Tuning a minibinder against a TNase-like protein

The target is a TNase-like domain-containing protein from the Bacteroidota/Chlorobiota group, possibly a single domain of it. The site spans helices and loops, mixing acidic side chains with small nonpolar ones.

Target sequence: MQPAYRYHAVVASVYDGDTFRANVDLGFMTWIKNVNFRMFGIDTPELRGVPAAEKEAGYAARDRVLELMPVGAEVLIESTKVGKYGRYLADVYREIDGVEVHVNQTLIDEGHAVPYLV

Starting binder, 74 residues: QEEEEEELSDEEVERAFERIKALVAAGNVPAAIAELRRLAERRVKSARSAGFAVLPKMPPSDRSEVIEVIQELR

Modelled complex:
């Protein structure tokens, strides 16, 4: 088992299919607000600076993320790396209808993302 | 360079997108891959975009080769 840090968090905003912000529960009645995360291990279509067809796919991915983890939803974030530029890489999980859903993997499984390990 | 990559017009790129979408809808993955690679020779960013656009429209069993192409075009 390799996750170093697990955090209860509340989704604050979703920018695109692989970038979101969340309010992170550190325990002891202490929260860090609006932390910027990138979903670990995936790449999704861009929303800016790309042709219309990629924008359409990017909005579809973003919309799917919002279905899986809407603003205000409780999620479990496993952060295995702390980026040296203030970005945190995260695996994101949410219990939906009694099933733990790995959001990163679901986006790959549904064709909204491709694996990205660099 | 953008000049090096822009011998195709935007209209030609859009027609290529439509051909690729149609090939995927017909289940002709090898032909869709061939069209993606042809597009990449002239407009690499557009080819990557087309790959992402068709990926969710494919059965999961057909996606792996398109994923590999998207990853190669980065």

Every structure and outcome here reflects a computer model's view of the interface, and none is a laboratory measurement. Each candidate makes substitutions in the incumbent, the best binder so far.

Problem: Binder Ser46, in helix 3, only grazes target Pro51. What does S46A do?

Solution: It is predicted to be strongly beneficial and becomes the incumbent. Ala46 makes no lasting contact, but elsewhere contacts shift, with binder Lys21 pairing with target Glu56 and binder Phe52 reaching target Ala113. Alanine may stabilize the helix.

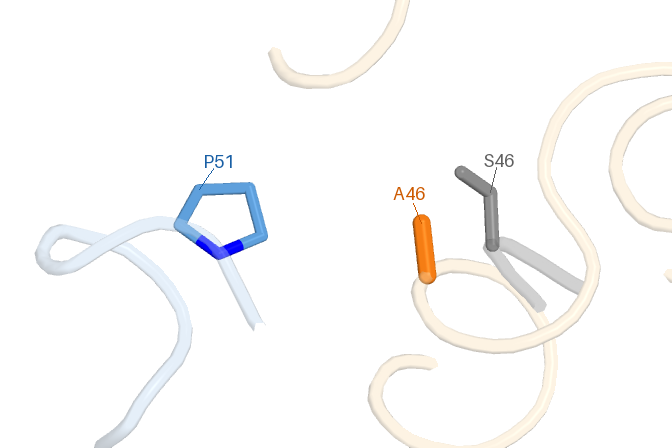
S46A beside target Pro51, with the old side chain gray, the new one orange and target residues blue. The close-ups each come from a single predicted structure, whose polar contacts are dashed; the description keeps to bonds found in a majority of the models.

Problem: Binder Lys21, in helix 1, forms a salt bridge with target Glu56. Binder Phe52, in helix 3, lies against target Asp43, Thr44, Pro45, Ala113 and Val114. How does K21W+F52Y fare?

Solution: It comes out far behind in the prediction. Tyr52 hydrogen-bonds to target Asp43, while Trp21 finds no steady partner. The lost bridge or the cost of burying a hydroxyl could be responsible.

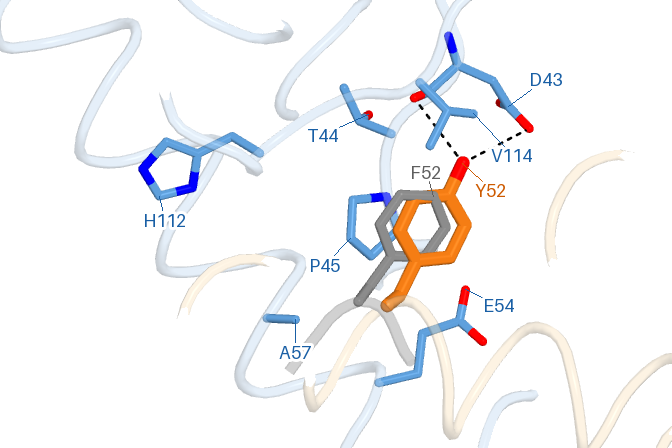
F52Y among target Asp43, Thr44, Pro45, Glu54 and Val114.

Problem: Binder Phe52 shares target Val114 with Ile67 of binder helix 4. What follows from F52L+I67V?

Solution: The candidate is predicted to bind much more weakly. Val67 still meets target Val114, but Leu52 retains only target Pro45 and Val114. The smaller side chains probably leave space unfilled.

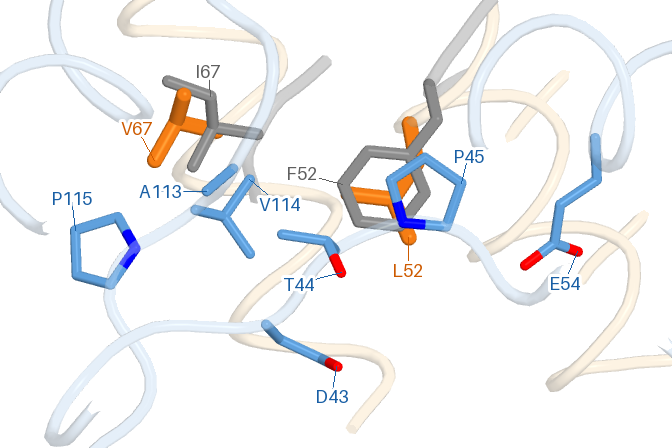
F52L+I67V with target Asp43, Thr44, Pro45 and Val114.

Problem: Binder Ile67 touches target Val114, and the binder's terminal Arg74 pairs with target Asp43 and hydrogen-bonds to target Tyr116. What about I67K+R74N?

Solution: The pair is predicted to be strongly deleterious. Both positions keep their neighbors, but Asn74 offers target Asp43 a hydrogen bond in place of a salt bridge. Lysine's charge may also suit nonpolar target Val114 poorly.

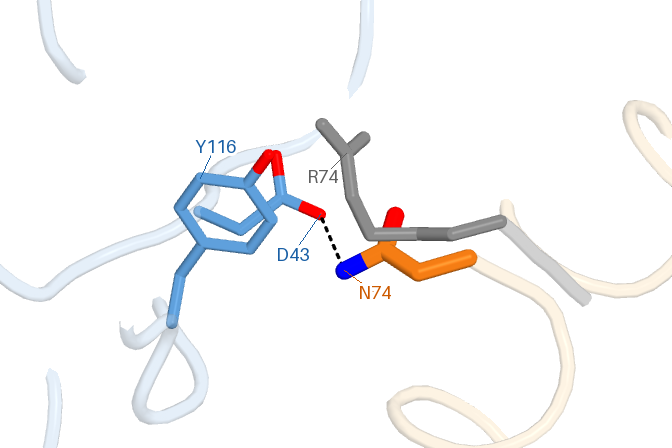
R74N with target Asp43 and Tyr116.

Problem: Binder Phe52 spans the target loops bearing Pro45 and Val114, while binder Leu55, a turn along, covers target Gly111. Where does F52L+L55A land?

Solution: It lands far behind in the prediction, with no reliable placement on the target. Shrinking both side chains plausibly removes too much nonpolar surface.

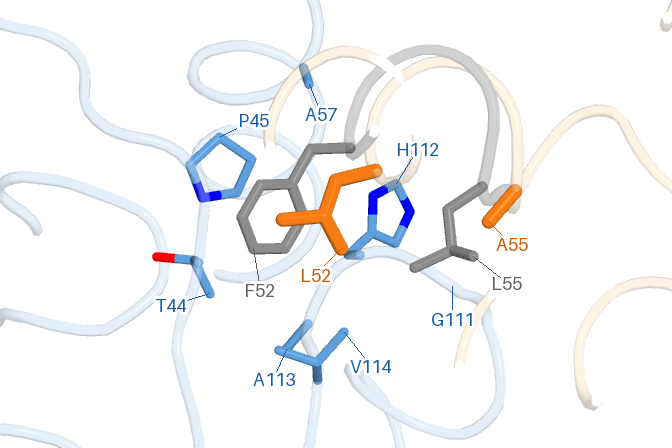
F52L+L55A with target Pro45, Gly111 and Val114.

Problem: Binder Ser49, in helix 3, brushes target Glu54 and Ala57. What does S49E do?

Solution: It is predicted to be neutral, so the incumbent stays. Glu49 reaches target Pro45, Glu46 and Glu54, hydrogen-bonding to the Glu46 backbone. Repulsion between acids may cancel the gain.

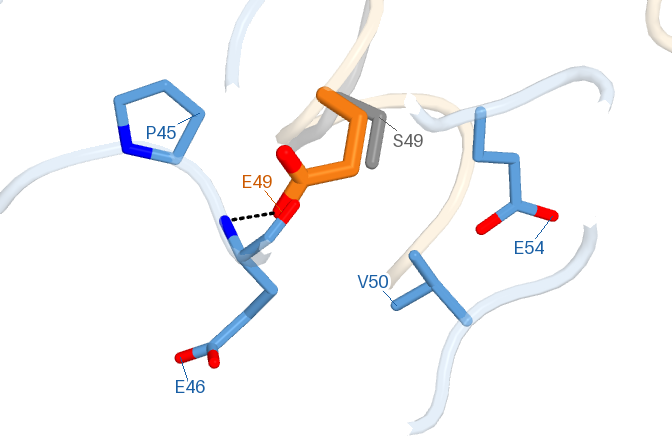
S49E with target Pro45, Glu46, Val50 and Glu54.

Problem: Binder Leu55 rests on target Gly111, and Arg63 of binder helix 4 hydrogen-bonds to the backbone of target Asp109. What comes of L55K+R63Y?

Solution: Predicted binding is much weaker, and the binder's position becomes uncertain. Adding charge to a nonpolar contact or removing arginine's hydrogen-bonding group could each contribute.

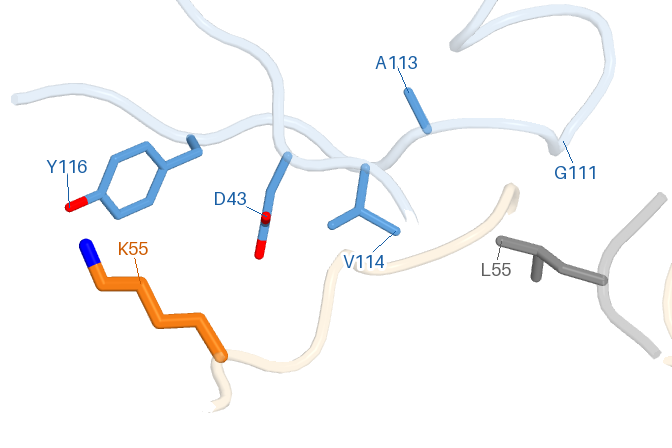
L55K overlaid on the incumbent's pose, with target Gly111, Ala113 and Val114.

Problem: Binder Lys21 pairs with target Glu56, and binder Phe52 sits against target Pro45 and Val114. How does K21N+F52T compare?

Solution: It falls far behind in the prediction and yields no trustworthy arrangement. Threonine is probably too small to replace the ring, and asparagine cannot form a salt bridge.

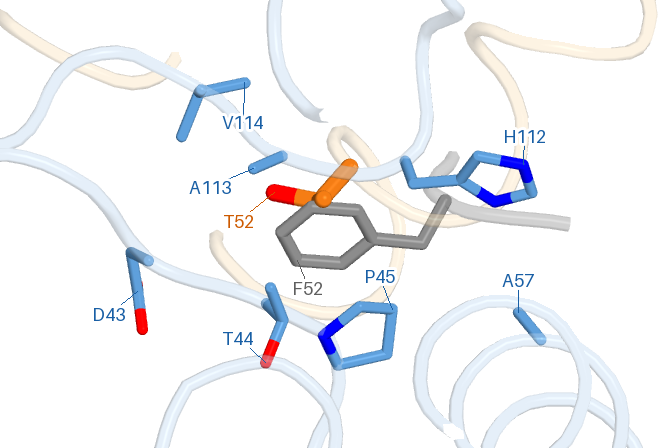
F52T with target Asp43, Thr44, Pro45 and Val114.

Problem: Binder Ile70, in helix 4, leans on target Val114. What is the effect of I70F?

Solution: It is predicted to be deleterious. Phe70 keeps that contact, but binder Phe52 loses target Ala113 and binder Lys21 loses its bridge. The bulkier ring may nudge the binder aside.

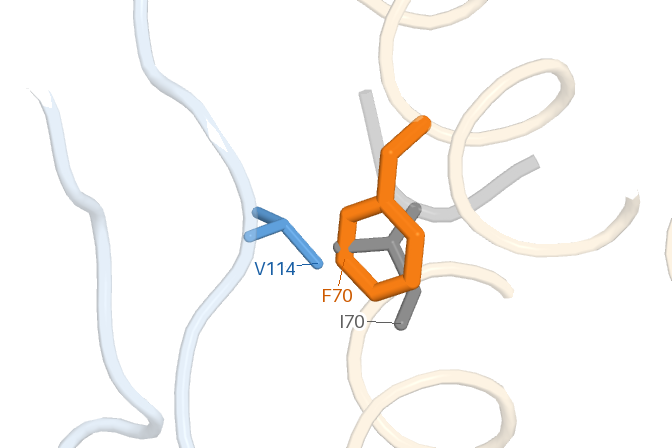
I70F beside target Val114.

Problem: Binder Phe17, in helix 1, touches target Glu54, while binder Phe52 spans the target's Pro45 and Val114 loops. What comes of F17I+F52W?

Solution: This candidate is predicted to bind more tightly and becomes the incumbent. Ile17 meets target Pro51, while Trp52 keeps all of Phe52's partners and adds target Glu54. Binder Ser49 also gains a hydrogen bond to that glutamate. The larger ring plausibly fills the site better, though neither substitution is tested alone.

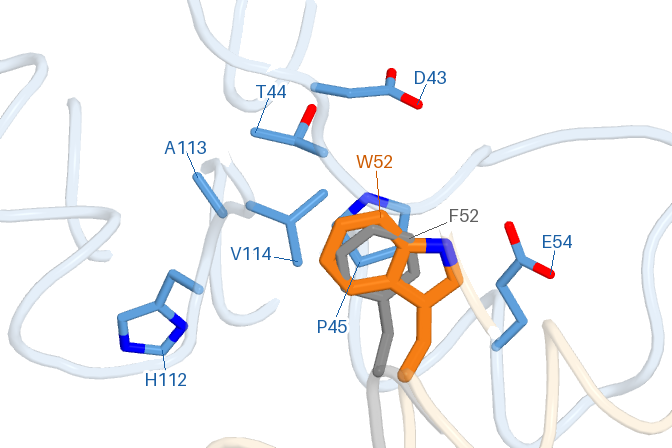
F52W with target Asp43, Pro45, Glu54 and Val114.

Problem: Binder Trp52 covers both those loops, and binder Arg63 bonds to the target Asp109 backbone. What about W52L+R63Y?

Solution: The pair is predicted to be strongly deleterious, leaving no dependable contacts to inspect. This fits a need for a large ring at 52, although losing arginine may matter too.

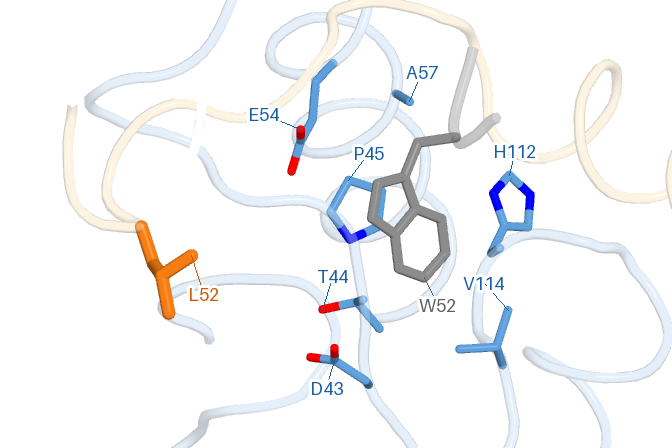
W52L overlaid on the incumbent's pose, with target Pro45, Glu54 and Val114.

Problem: In binder helix 3, Ala53 touches the target's own Ala53, and Pro56 touches target Gly111. How does A53R+P56T fare?

Solution: It is predicted to bind much more weakly. Yet Arg53 gains a salt bridge to target Glu56 and Thr56 adds target His112, so the contacts do not explain the result.

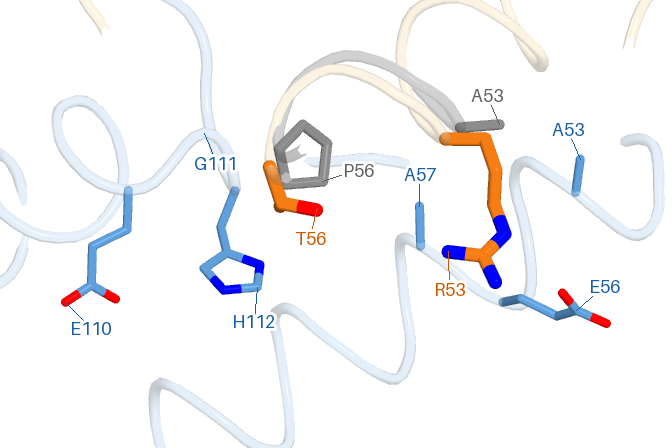
A53R+P56T with target Ala53, Glu56, Gly111 and His112.

Problem: Binder Leu55 lies over target Gly111. What does L55T do?

Solution: It comes out far behind in the prediction, without a convincing bound position. Glycine has no side chain, so covering it probably takes leucine's nonpolar reach. Threonine is also less suited to helices.

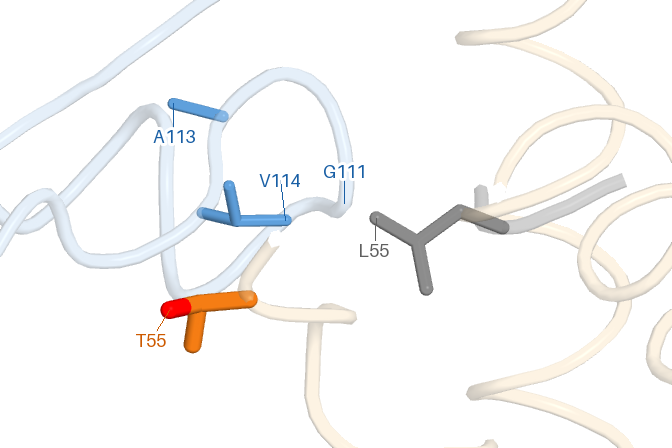
L55T overlaid on the incumbent's pose, with target Gly111, Ala113 and Val114.

Problem: Binder Lys21 now only skims target Glu56, while binder Arg63 bonds to the target Asp109 backbone. What follows from K21R+R63Q?

Solution: Much weaker binding is predicted. Arg21 forms a salt bridge with target Glu56, but Gln63 holds no lasting contact. The backbone bond appears to matter more than the bridge.

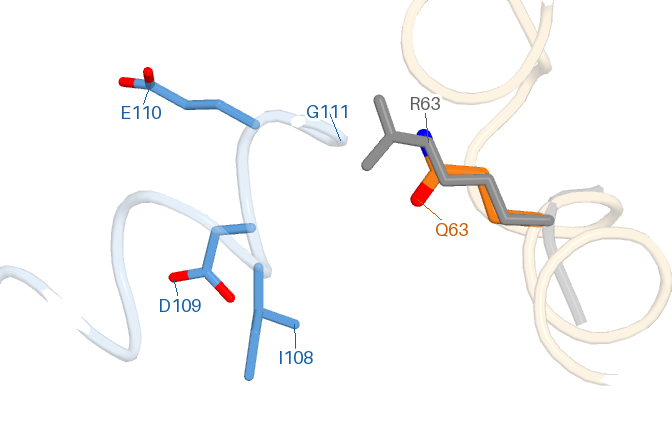
R63Q with target Ile108, Asp109, Glu110 and Gly111.

Problem: In binder helix 4, Ile67 touches target Val114 and Gln71 hydrogen-bonds to the backbone of target Pro115. Where does I67V+Q71N land?

Solution: It comes out behind in the prediction. Val67 keeps its contact, but Asn71 loses the hydrogen bond and only brushes target Val114 and Pro115. Asparagine, one carbon shorter, probably cannot reach the backbone.

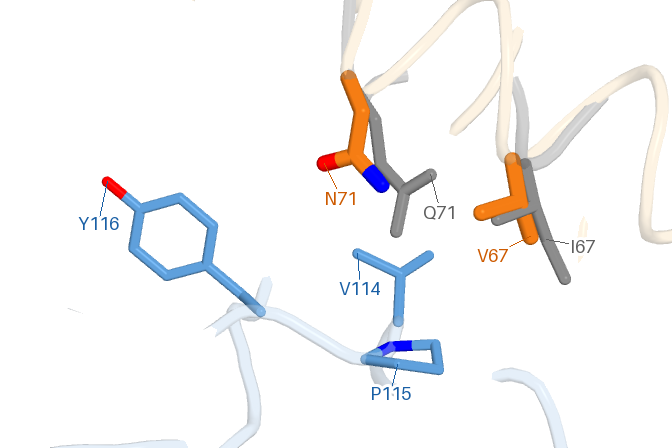
I67V+Q71N with target Val114, Pro115 and Tyr116.

Problem: Binder Ala53 sits against target Ala53. How does A53Q compare?

Solution: It is predicted to be strongly deleterious, and the binder cannot be placed with confidence. Together with A53R+P56T, this suggests that long side chains fit poorly here.

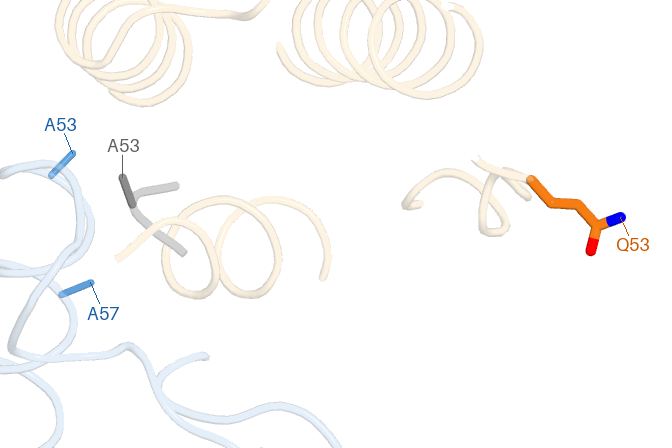
A53Q overlaid on the incumbent's pose, with target Ala53 and Ala57.

Problem: Binder Ser49 touches target Pro51 and hydrogen-bonds to target Glu54, while binder Ile70 leans on target Val114. What is the effect of S49A+I70V?

Solution: The pair comes out ahead in the prediction and becomes the incumbent. Ala49 gives up the hydrogen bond but nestles against target Pro51, Ala53 and Glu54, and Val70 keeps target Val114. Binder Arg63 adds a bond to the target Ile108 backbone. Smaller side chains may let the helices settle closer, though the credit cannot be divided.

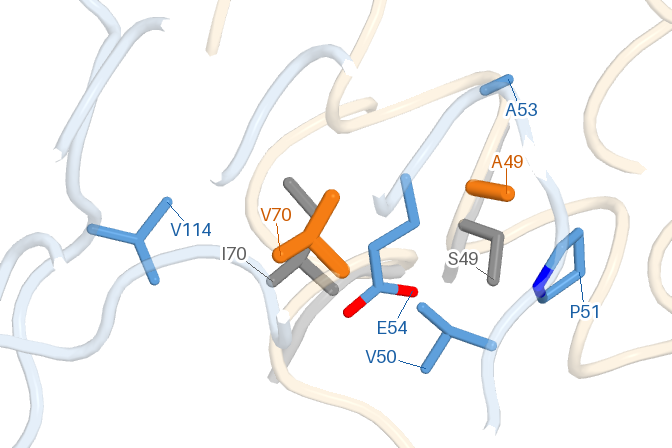
S49A+I70V with target Pro51, Ala53, Glu54 and Val114.

Problem: In binder helix 4, Pro60 grazes target Asp109 and Glu68 has no lasting target partner. How does P60K+E68R fare?

Solution: The prediction is neutral, so the incumbent stays. Lys60 forms a salt bridge with target Asp109, while Arg68 remains unengaged. A bridge at the edge of the site may gain little, since water competes for both charges.

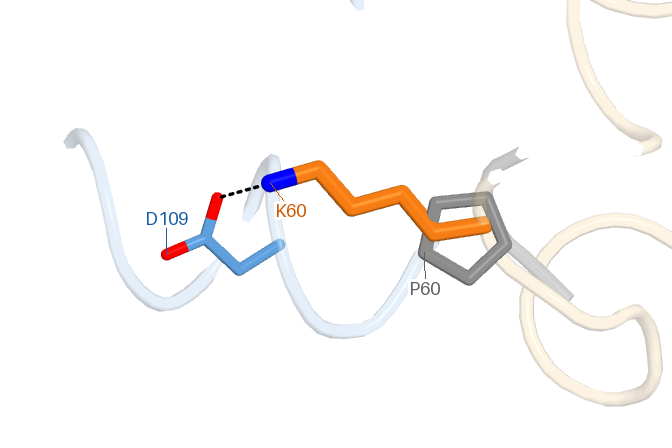
P60K beside target Asp109.

The best design overall carries F17I+S46A+S49A+F52W+I70V. It comes out far ahead of the starting binder in the prediction, with a confidently modelled interface.

Final binder: QEEEEEELSDEEVERAIERIKALVAAGNVPAAIAELRRLAERRVKAARAAGWAVLPKMPPSDRSEVIEVVQELR

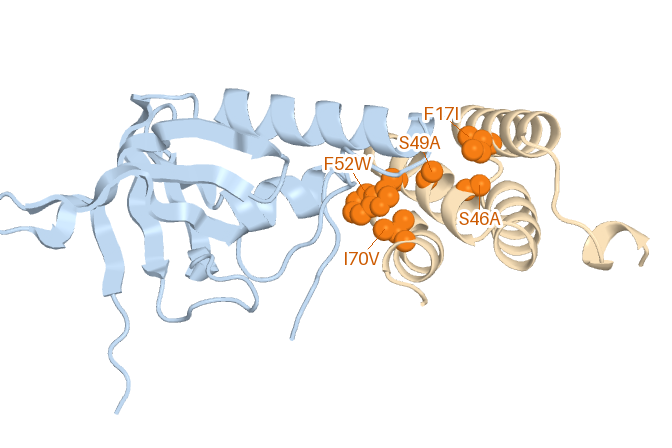
The whole final complex, with the target pale blue, the binder pale orange and the side chains that differ from the start as orange spheres.

Against this target, the predictions favor an interface carried by binder helices 3 and 4. At its center, binder position 52 wants a large aromatic ring between target Pro45 and Val114, with tryptophan in the best design. Binder Leu55 and Pro56 cover target Gly111, while modest branched side chains at binder 67 and 70 meet target Val114. Binder Arg63 and Gln71 supply long polar side chains that reach the target backbone. Alanine is favored at binder 46 and 53 and fits well at 49.

The predictions argue against small or polar replacements at binder 55, long side chains at 53 and phenylalanine at 70. Candidates that put leucine, threonine or tyrosine at 52, or replace binder Arg63, Ile67, Gln71 or Arg74, also fall behind, though always with a second substitution present. New salt bridges to the target's acids bring no consistent predicted gain, so close nonpolar fit and backbone hydrogen bonds appear to deserve priority.